The target was the flagellar FliJ protein from Anaerolineae.

Target sequence: MPPKFSLQTVLDVRQRRVEALEIELGRLLQEQRKGEELLEQLQGLETFLFARIERQQVGEVDVFALERLHHELMRVQDRIEQAREALEIWRQRVAAKRQELVQARQDVEVLEALREKELARYREEMAQVESRLLDDLYISRAFRRQREW

Starting binder: MSREEREEIVREAKALQEALRREFRAPQRELMSIVEALLERIRESGGPGTPVGSIANAIAKVVYAIWYPVSKAGWITDNALTRFIRAVEAMG

Structure prediction before any mutation:
Amino acid sequence: MPPKFSLQTVLDVRQRRVEALEIELGRLLQEQRKGEELLEQLQGLETFLFARIERQQVGEVDVFALERLHHELMRVQDRIEQAREALEIWRQRVAAKRQELVQARQDVEVLEALREKELARYREEMAQVESRLLDDLYISRAFRRQREW
Amino acid sequence: MSREEREEIVREAKALQEALRREFRAPQRELMSIVEALLERIRESGGPGTPVGSIANAIAKVVYAIWYPVSKAGWITDNALTRFIRAVEAMG
């Protein structure tokens, strides 16, 4: 039976950190997606208002209707700017968390490589023990035959 | 493209975006405030058919005809710069 990995407790801690970072990254990605959806909706509304303003300028122009549409457009554009600023904050948090996760995964990989080296050394030692046992059995069998003779 | 080249391009694009916001956005808001004052004058004068209202209405039409295309181009350019910046940043 192979011995317990000498750094197993450290490996377990590092794996739990990776899991925690993955969960937090998922939460941050959800917030980023919400911000992207809001921005798309506002940009769609902006496009709709552009079209309405252009139609309002065809033929006889009603400046009161046009002024009202421009006010709506300005409010939407302000909301777009606010949504972009908020989304940039979420994107920065996502990027930072991804960087943390990359580093945490690398730390786990180092320990996993060490565990494989310990297992390989153990397998080599067991192969040597088995080889010696087989040699001893062969020698004992040869001495028995010699004696019978 | 190297990381240094991407960072330089993003820096320049952000600087252009800030300059466009400063040169167009604030003057646009001031002009719209002036148009609002003209439309209030039309309402106070009993509508666009009165002498004062007729002049204010004609001025408002000209201001909208001149500044609306500029305003739309400014916002379209700003949106395009934002998308460009995101695309360059995503390459790394």
């Amino acid at each position: 039976m192979p011995p317990k990995f000498s750094l197993q407790t450290v490996l377990d801690v590092r794996q739990r950190r990776v899991e925690a970072l993955e969960i937090e990254l998922g939460r941050l990605l959800q917030e980023q997606r919400k911000g992207e959806e809001l921005l798309e909706q506002l940009q769609g509304l902006e496009t709709f208002l552009f079209a309405r303003i252009e139609r309002q300028q065809v033929g006889e122009v009603d400046v009161f209707a046009l002024e009202r549409l421009h006010h709506e457009l300005m409010r939407v554009q302000d909301r777009i700017e606010q949504a972009r600023e908020a989304l940039e904050i979420w994107r920065q948090r996502v990027a930072a968390k991804r960087q943390e996760l990359v580093q945490a995964r690398q730390d786990v990989e180092v320990l996993e490589a060490l565990r494989e080296k310990e297992l390989a050394r153990y397998r080599e030692e067991m192969a040597q023990v088995e080889s010696r046992l087989l040699d001893d059995l062969y020698i004992s069998r040869a001495f028995r035959r010699q004696r019978e003779w | 493209m190297s990381r240094e080249e991407r960072e330089e391009i993003v820096r320049e694009a952000k600087a252009l975006q800030e300059a466009l916001r400063r040169e167009f956005r604030a003057p646009q808001r001031e002009l719209m405030s002036i148009v609002e004052a003209l439309l209030e004058r039309i309402r106070e004068s009993g509508g666009p058919g009165t002498p004062v209202g007729s002049i204010a209405n004609a001025i408002a039409k000209v201001v909208y005809a001149i500044w609306y295309p500029v305003s739309k181009a400014g916002w379209i350019t700003d949106n395009a710069l934002t998308r460009f910046i995101r695309a360059v940043e995503a390459m790394g």

All structures and effects below were computed rather than measured, with each effect drawn from a comparison of predicted interfaces.

## Step 1: E36R

Glu36, in the binder's first helix, hydrogen-bonded to the target's His71 and lay near the similarly charged Glu67. When E36R was introduced into the starting design, predicted binding was essentially unchanged.

The arginine kept the hydrogen bond, rested against both target residues and formed a salt bridge with Glu67. Turning repulsion into attraction looks helpful, but exposed charge pairs compete with water and may yield little. The replacement was not kept.

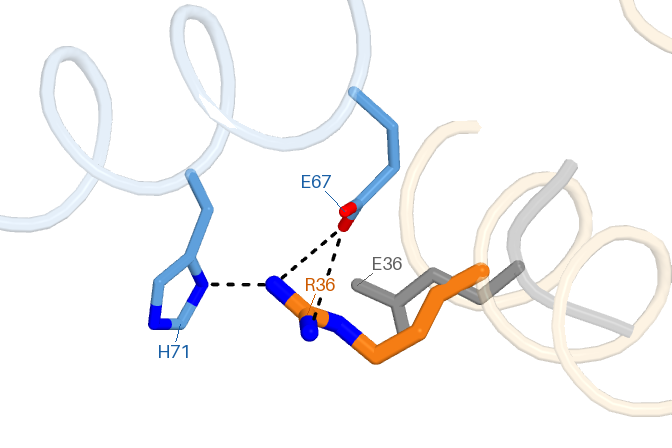
E36R beside the target's Glu67 and His71, with the old side chain gray, the new one orange and target residues blue. Throughout, dashed lines are the polar contacts of just the one model drawn; only those that persist from model to model count as bonds in the text.

## Step 2: I42K

The binder's Ile42, late in the first helix, lay against the target's Phe64. For I42K, the model indicated impaired binding.

The variant could not be placed on the target with confidence, so its contacts were unknown. A flexible, charged lysine was plausibly a poor substitute for a branched hydrocarbon beside an aromatic ring. Ile42 stayed.

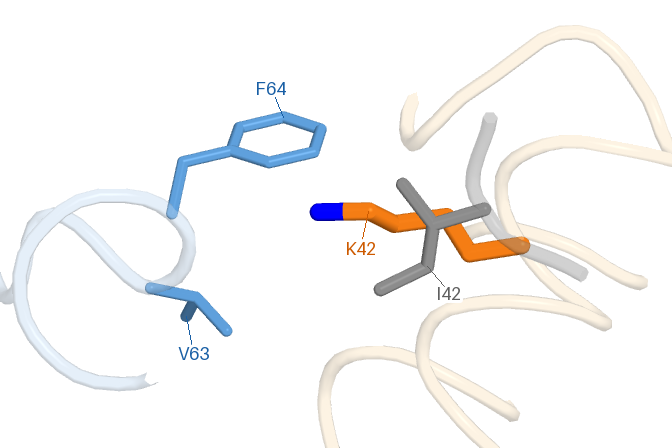
I42K with the target's Val63 and Phe64.

## Step 3: W75S

Trp75, in the binder's second helix, touched the target's Gln77 and hydrogen-bonded to it. With W75S, affinity was expected to stay about where it was.

The serine hydrogen-bonded to the target's Glu46 and met Phe50. Elsewhere, the binder's Arg25 gained contact with Gln77 and a salt bridge to the target's Asp78, while binder Trp67 reached target Leu73. These gains may have offset the loss of the large ring. The starting design remained the best design so far.

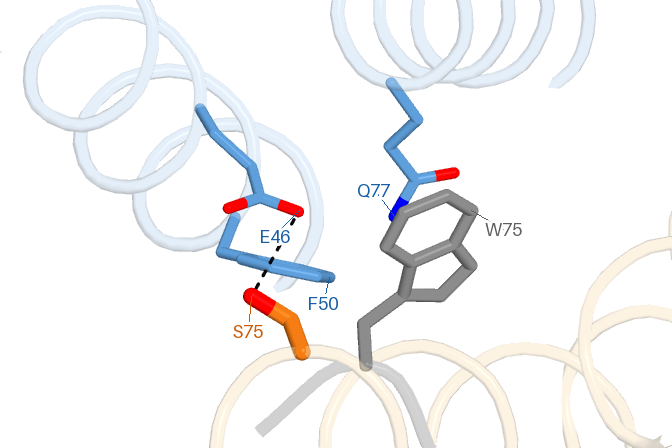
W75S with the target's Glu46, Phe50 and Gln77.

## Step 4: T77I

The binder's Thr77, in the second helix, had no consistent contact with the target. The computed effect of T77I on binding was favorable.

The isoleucine made no lasting contact either, but other residues rearranged. Binder Arg21, Tyr68 and Trp75 gained contacts with target Arg84, Gln57 and Thr47, respectively. The binder's Arg25 lost its salt bridge to Glu81, its Trp75 no longer rested on Gln77, and its Asn79 lost a hydrogen bond to Arg84.

This exchange did not clearly explain the gain. Isoleucine suits a helix better than threonine and is more hydrophobic, so it may have steadied the binder itself. T77I was carried forward.

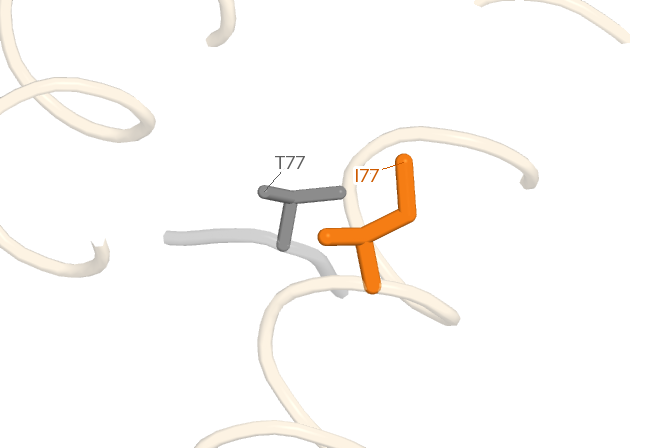
T77I, with no target residue close enough to be drawn.

## Step 5: R43A

In the best design so far, Arg43 of the binder's first helix formed a salt bridge with the target's Glu67. In the model, R43A left the binder neither more nor less sticky toward the target.

The alanine had no persistent contact with the target. As in step 1, a charge pair with Glu67 appeared to be worth little. The replacement was set aside.

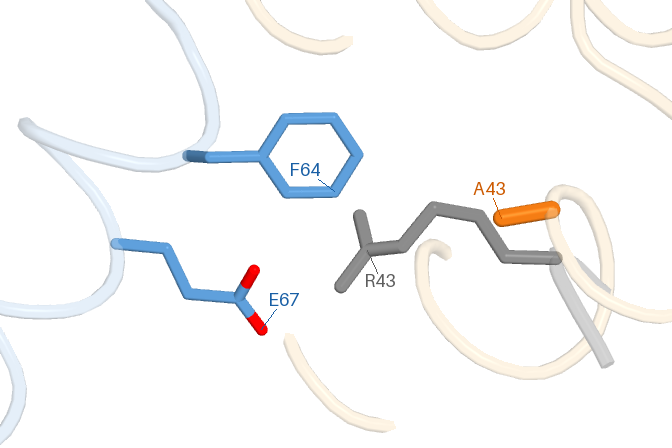
R43A with the target's Phe64 and Glu67.

## Step 6: Y64L

The binder was next changed by Y64L, in the second helix, where the tyrosine lay against the target's Leu66, Glu67 and His70. What followed was a predicted enhancement of binding.

The leucine settled against the target's Val63 and Leu66. Binder Val35 gained contact with target Glu67, and binder Ser71 met target Phe50 as binder Tyr68 lost that contact. A smaller, wholly nonpolar side chain probably fitted the aliphatic patch better and let neighboring residues approach. Y64L joined T77I in the best design so far.

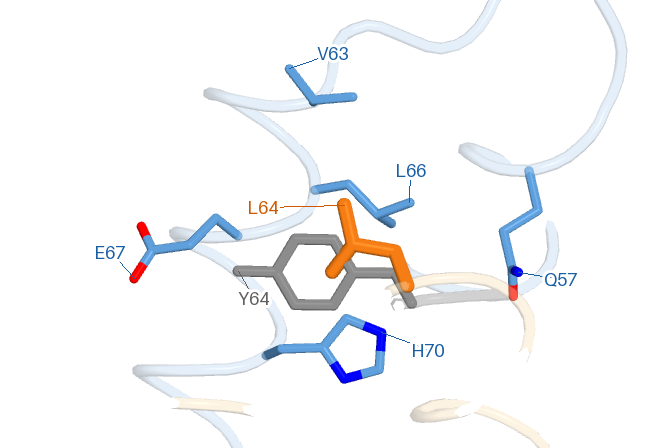
Y64L with the target's Gln57, Val63, Leu66, Glu67 and His70.

## Step 7: S71F

Ser71, in the binder's second helix, now touched the target's Phe50. Introducing S71F into the best design so far made little difference to predicted binding.

The new ring found no stable partner on the target. The binder's Tyr68 regained Phe50 and hydrogen-bonded to its backbone, and binder Gln28 hydrogen-bonded to Gln77. Meanwhile, binder Leu64 lost Val63, and binder Trp67 lost His70 and Met74. The added bulk seemed to redistribute contacts without improving the fit, and the serine was retained.

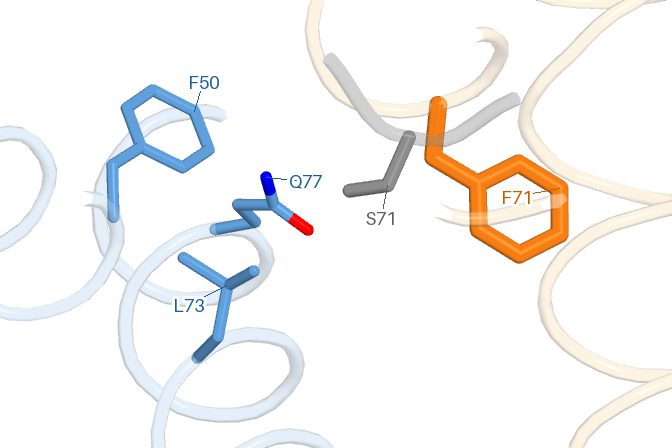
S71F with the target's Phe50, Leu73 and Gln77.

## Step 8: E36V

The binder's Glu36 still sat near the target's Glu67, one negative charge beside another. The model's result for E36V was weaker binding.

The valine touched the target's Glu67 and His70, and the binder moved to a different position. Its Arg29 hydrogen-bonded to the backbone of Met74 and its Ser33 to His70, but its Glu40 now approached Glu67, restoring a repulsion. Binder Arg21, Met32 and Val35 lost their contacts with Arg84, Met74 and Glu67, respectively.

Since arginine had been tolerated here, the position may prefer a long, polar, helix-friendly side chain of either charge to a short, branched one. E36V was dropped.

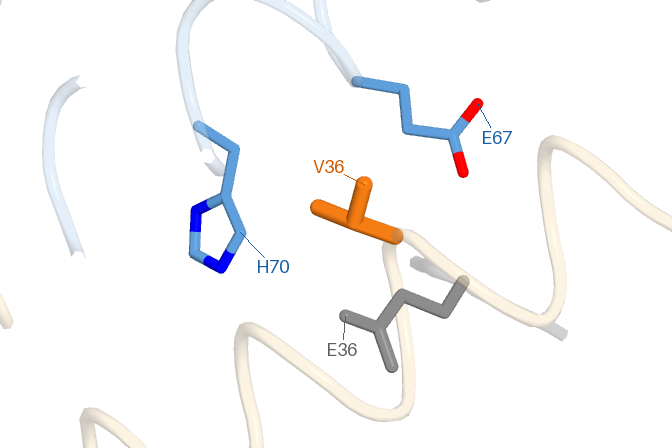
E36V with the target's Glu67 and His70, shown with the old binder laid onto the new pose.

## Step 9: L39H

Leu39, in the binder's first helix, rested against the target's Val63, Phe64 and Glu67. With L39H in place, affinity was predicted to hold roughly steady.

The histidine kept Phe64 and Glu67 and hydrogen-bonded to the latter, but no longer reached Val63. Binder Ala60 and Leu64 also lost Val63, and binder Trp67 lost His70. Farther along, binder Arg25 met target Gln77 and Asp78, and binder Gln28 hydrogen-bonded to Gln77. Polar gains may have balanced the lost nonpolar contact. The replacement was not adopted.

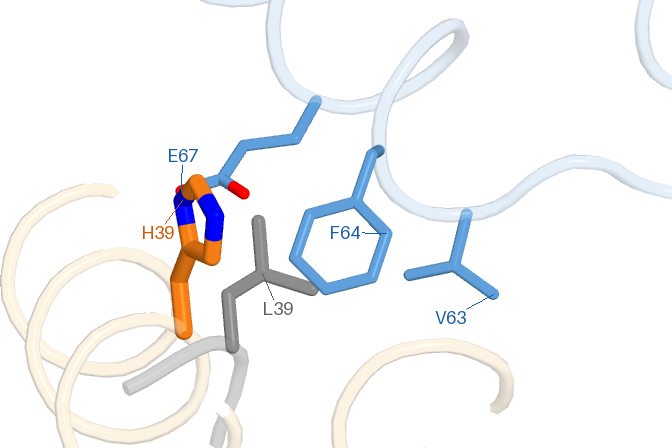
L39H with the target's Val63, Phe64 and Glu67.

## Step 10: L39A

L39A shortened the same binder leucine, which spanned the target's Val63, Phe64 and Glu67. Its computed effect on binding was negligible.

The alanine touched only Phe64. Binder Gln28 gained target Met74, while binder Lys61 lost Val63 and binder Tyr68 lost His70. With both histidine and alanine tolerated, the leucine apparently mattered less than its contacts suggested, though it remained in the design.

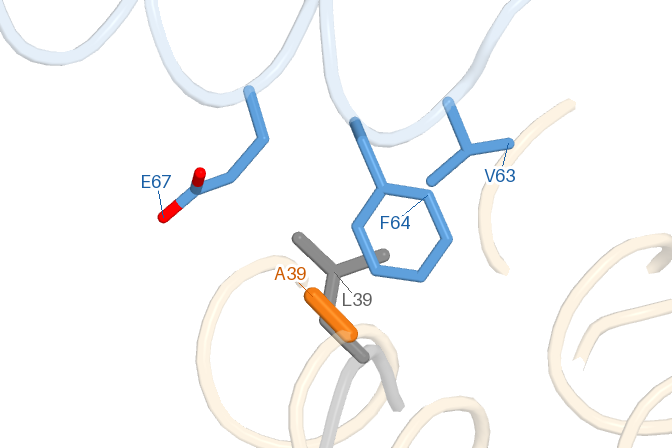
L39A with the target's Val63, Phe64 and Glu67.

## Step 11: S71P

S71P returned to the serine in the binder's second helix that touched the target's Phe50. It rendered the modelled binder far less sticky toward the target.

No reliable arrangement of the complex emerged. Phenylalanine had been tolerated here, which pointed to the backbone more than to side-chain size. Proline cannot donate a helical hydrogen bond, and with the binder's Pro69 already nearby it may have distorted the helix. It was discarded.

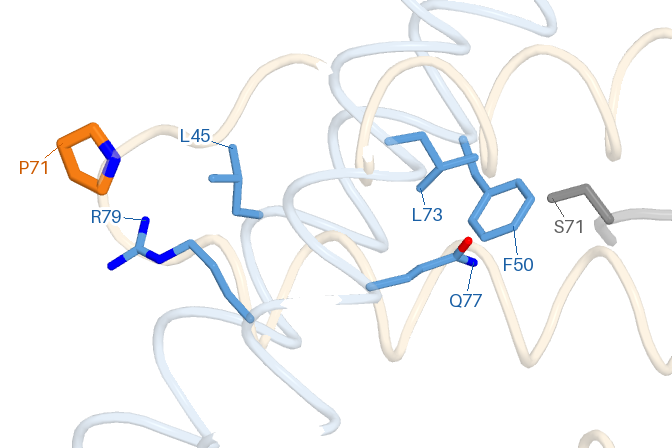
S71P laid onto the earlier design's pose, with the target's Leu45, Phe50, Leu73, Gln77 and Arg79.

## Step 12: K72W

Lys72, in the binder's second helix, lay along the target's Phe50 and formed a salt bridge with Glu54. K72W brought no net change in predicted binding.

The tryptophan kept the Phe50 contact but could not form the salt bridge. Binder Trp67 traded target Met74 for Leu73, and binder Tyr68 lost His70. Either the lysine's hydrocarbon stem or an aromatic ring seemed adequate to cover Phe50. The lysine stayed.

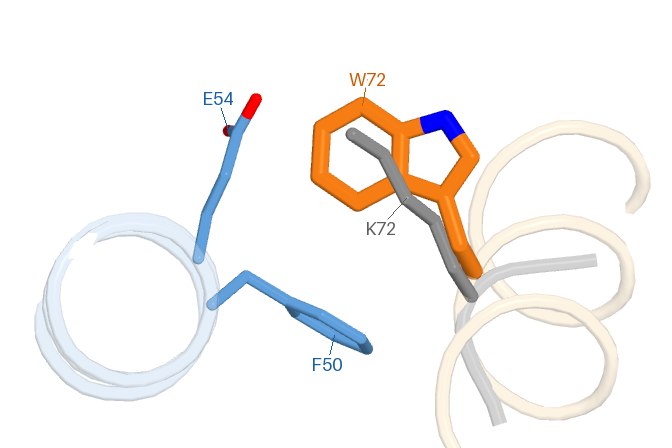
K72W with the target's Phe50 and Glu54.

## Step 13: W67L

The binder's Trp67, in the second helix, touched the target's His70 and Met74. When W67L was added to the best design so far, predicted binding improved.

The leucine touched only His70, but the first helix engaged more fully. Binder Gln28 met target Met74 and hydrogen-bonded to Gln77, which binder Arg25 also reached. Removing the bulky ring may have let that helix seat more comfortably, although similar contacts had appeared in earlier steps without a benefit. W67L was carried forward.

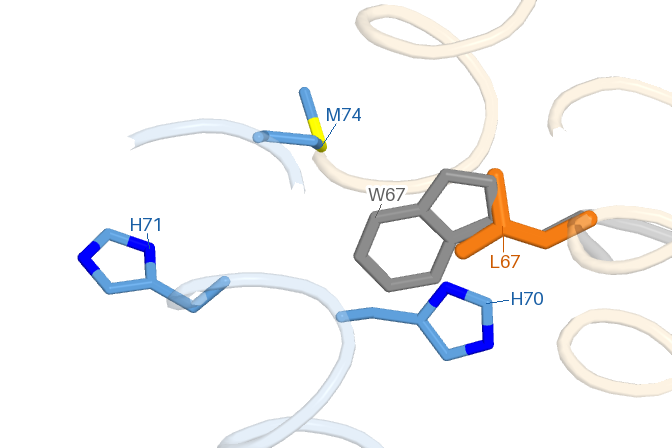
W67L with the target's His70, His71 and Met74.

## Step 14: P69S

Pro69 lay within the binder's second helix and made no regular contact with the target. For P69S, the model indicated improved binding.

The serine also stayed clear of the target. The binder's Lys72 formed its salt bridge with Glu54 again, while its Tyr68 lost contact with Phe50 and His70. These shifts alone did not explain the gain. Restoring a backbone hydrogen-bond donor may have made the helix more regular. P69S became part of the best design so far.

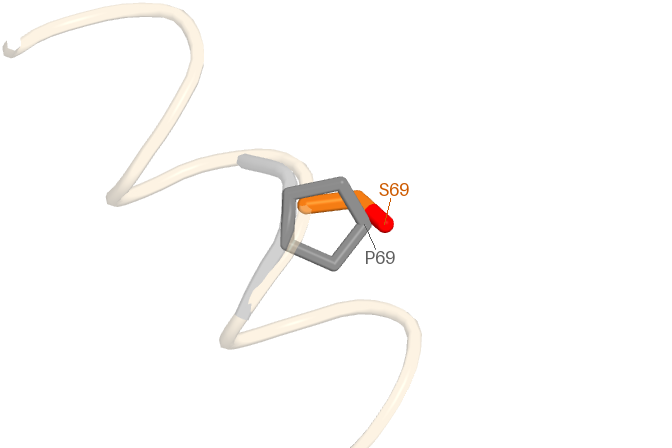
P69S, with no target residue near enough to be drawn.

## Step 15: M32Y

Met32, in the binder's first helix, reached across the target's Glu67, His70, His71 and Met74. With M32Y, affinity was expected to remain much the same.

The tyrosine covered the same residues and added a hydrogen bond to Glu67, while binder Arg29 formed a salt bridge with target Asp78. The methionine probably filled this site well already, with exposed polar additions contributing little. M32Y was not kept.

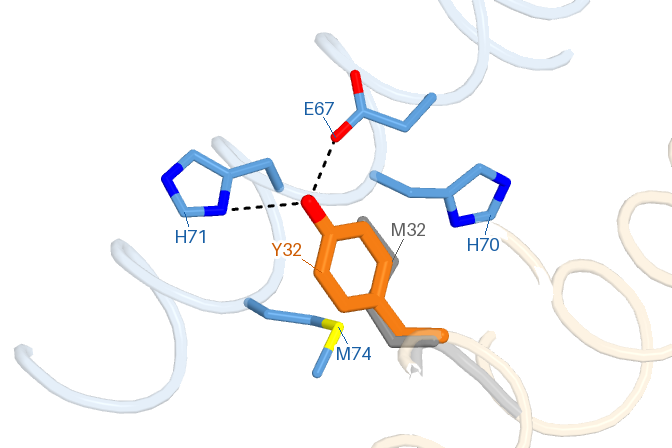
M32Y with the target's Glu67, His70, His71 and Met74.

## The resulting design

The best design overall carried Y64L, W67L, P69S and T77I, all in the second helix. Its predicted binding was far better than the starting design's, and its interface was modelled with confidence.

Final binder: MSREEREEIVREAKALQEALRREFRAPQRELMSIVEALLERIRESGGPGTPVGSIANAIAKVVLAILYSVSKAGWIIDNALTRFIRAVEAMG

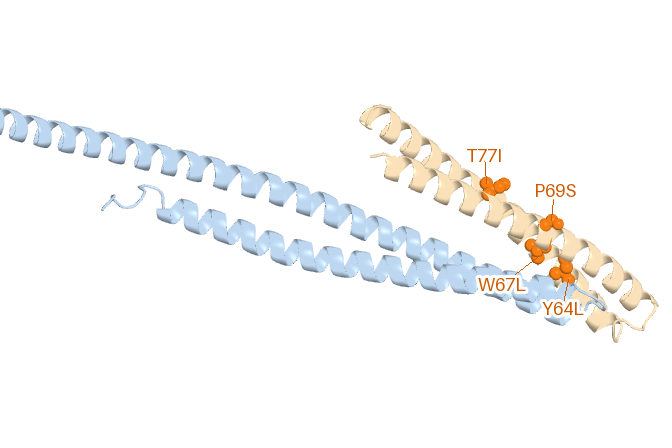
The whole final complex, with the target pale blue, the binder pale orange and the side chains that differ from the start as orange spheres.

## What the target wants

The predictions favored nonpolar cover for the target's Val63, Phe64 and Leu66. Binder Ile42 and Leu64 served this patch, supported by Ala60 and the more replaceable Leu39. Around the target's His70 and Met74, they favored leucine over tryptophan at binder position 67, with either methionine or tyrosine at 32.

Farther along, binder Tyr68 lay against target Ile53, Glu54 and Gln57 and hydrogen-bonded to Glu54, though it was never replaced to test its worth. Binder Ser71, Lys72 and Trp75 surrounded target Phe50, and each accepted a very different side chain. Binder Gln28, Arg25 and Asp78 supplied polar links to target Gln77, Asp78 and Arg84, respectively. Adding or removing a salt bridge to the target's Glu67 made little predicted difference.

Away from the contact surface, the predictions favored serine at binder position 69 and isoleucine at 77, probably for the sake of the helix. They argued against lysine at 42, valine in place of a long polar residue at 36, the larger aromatics at 64 and 67, and proline at 69 or, above all, at 71.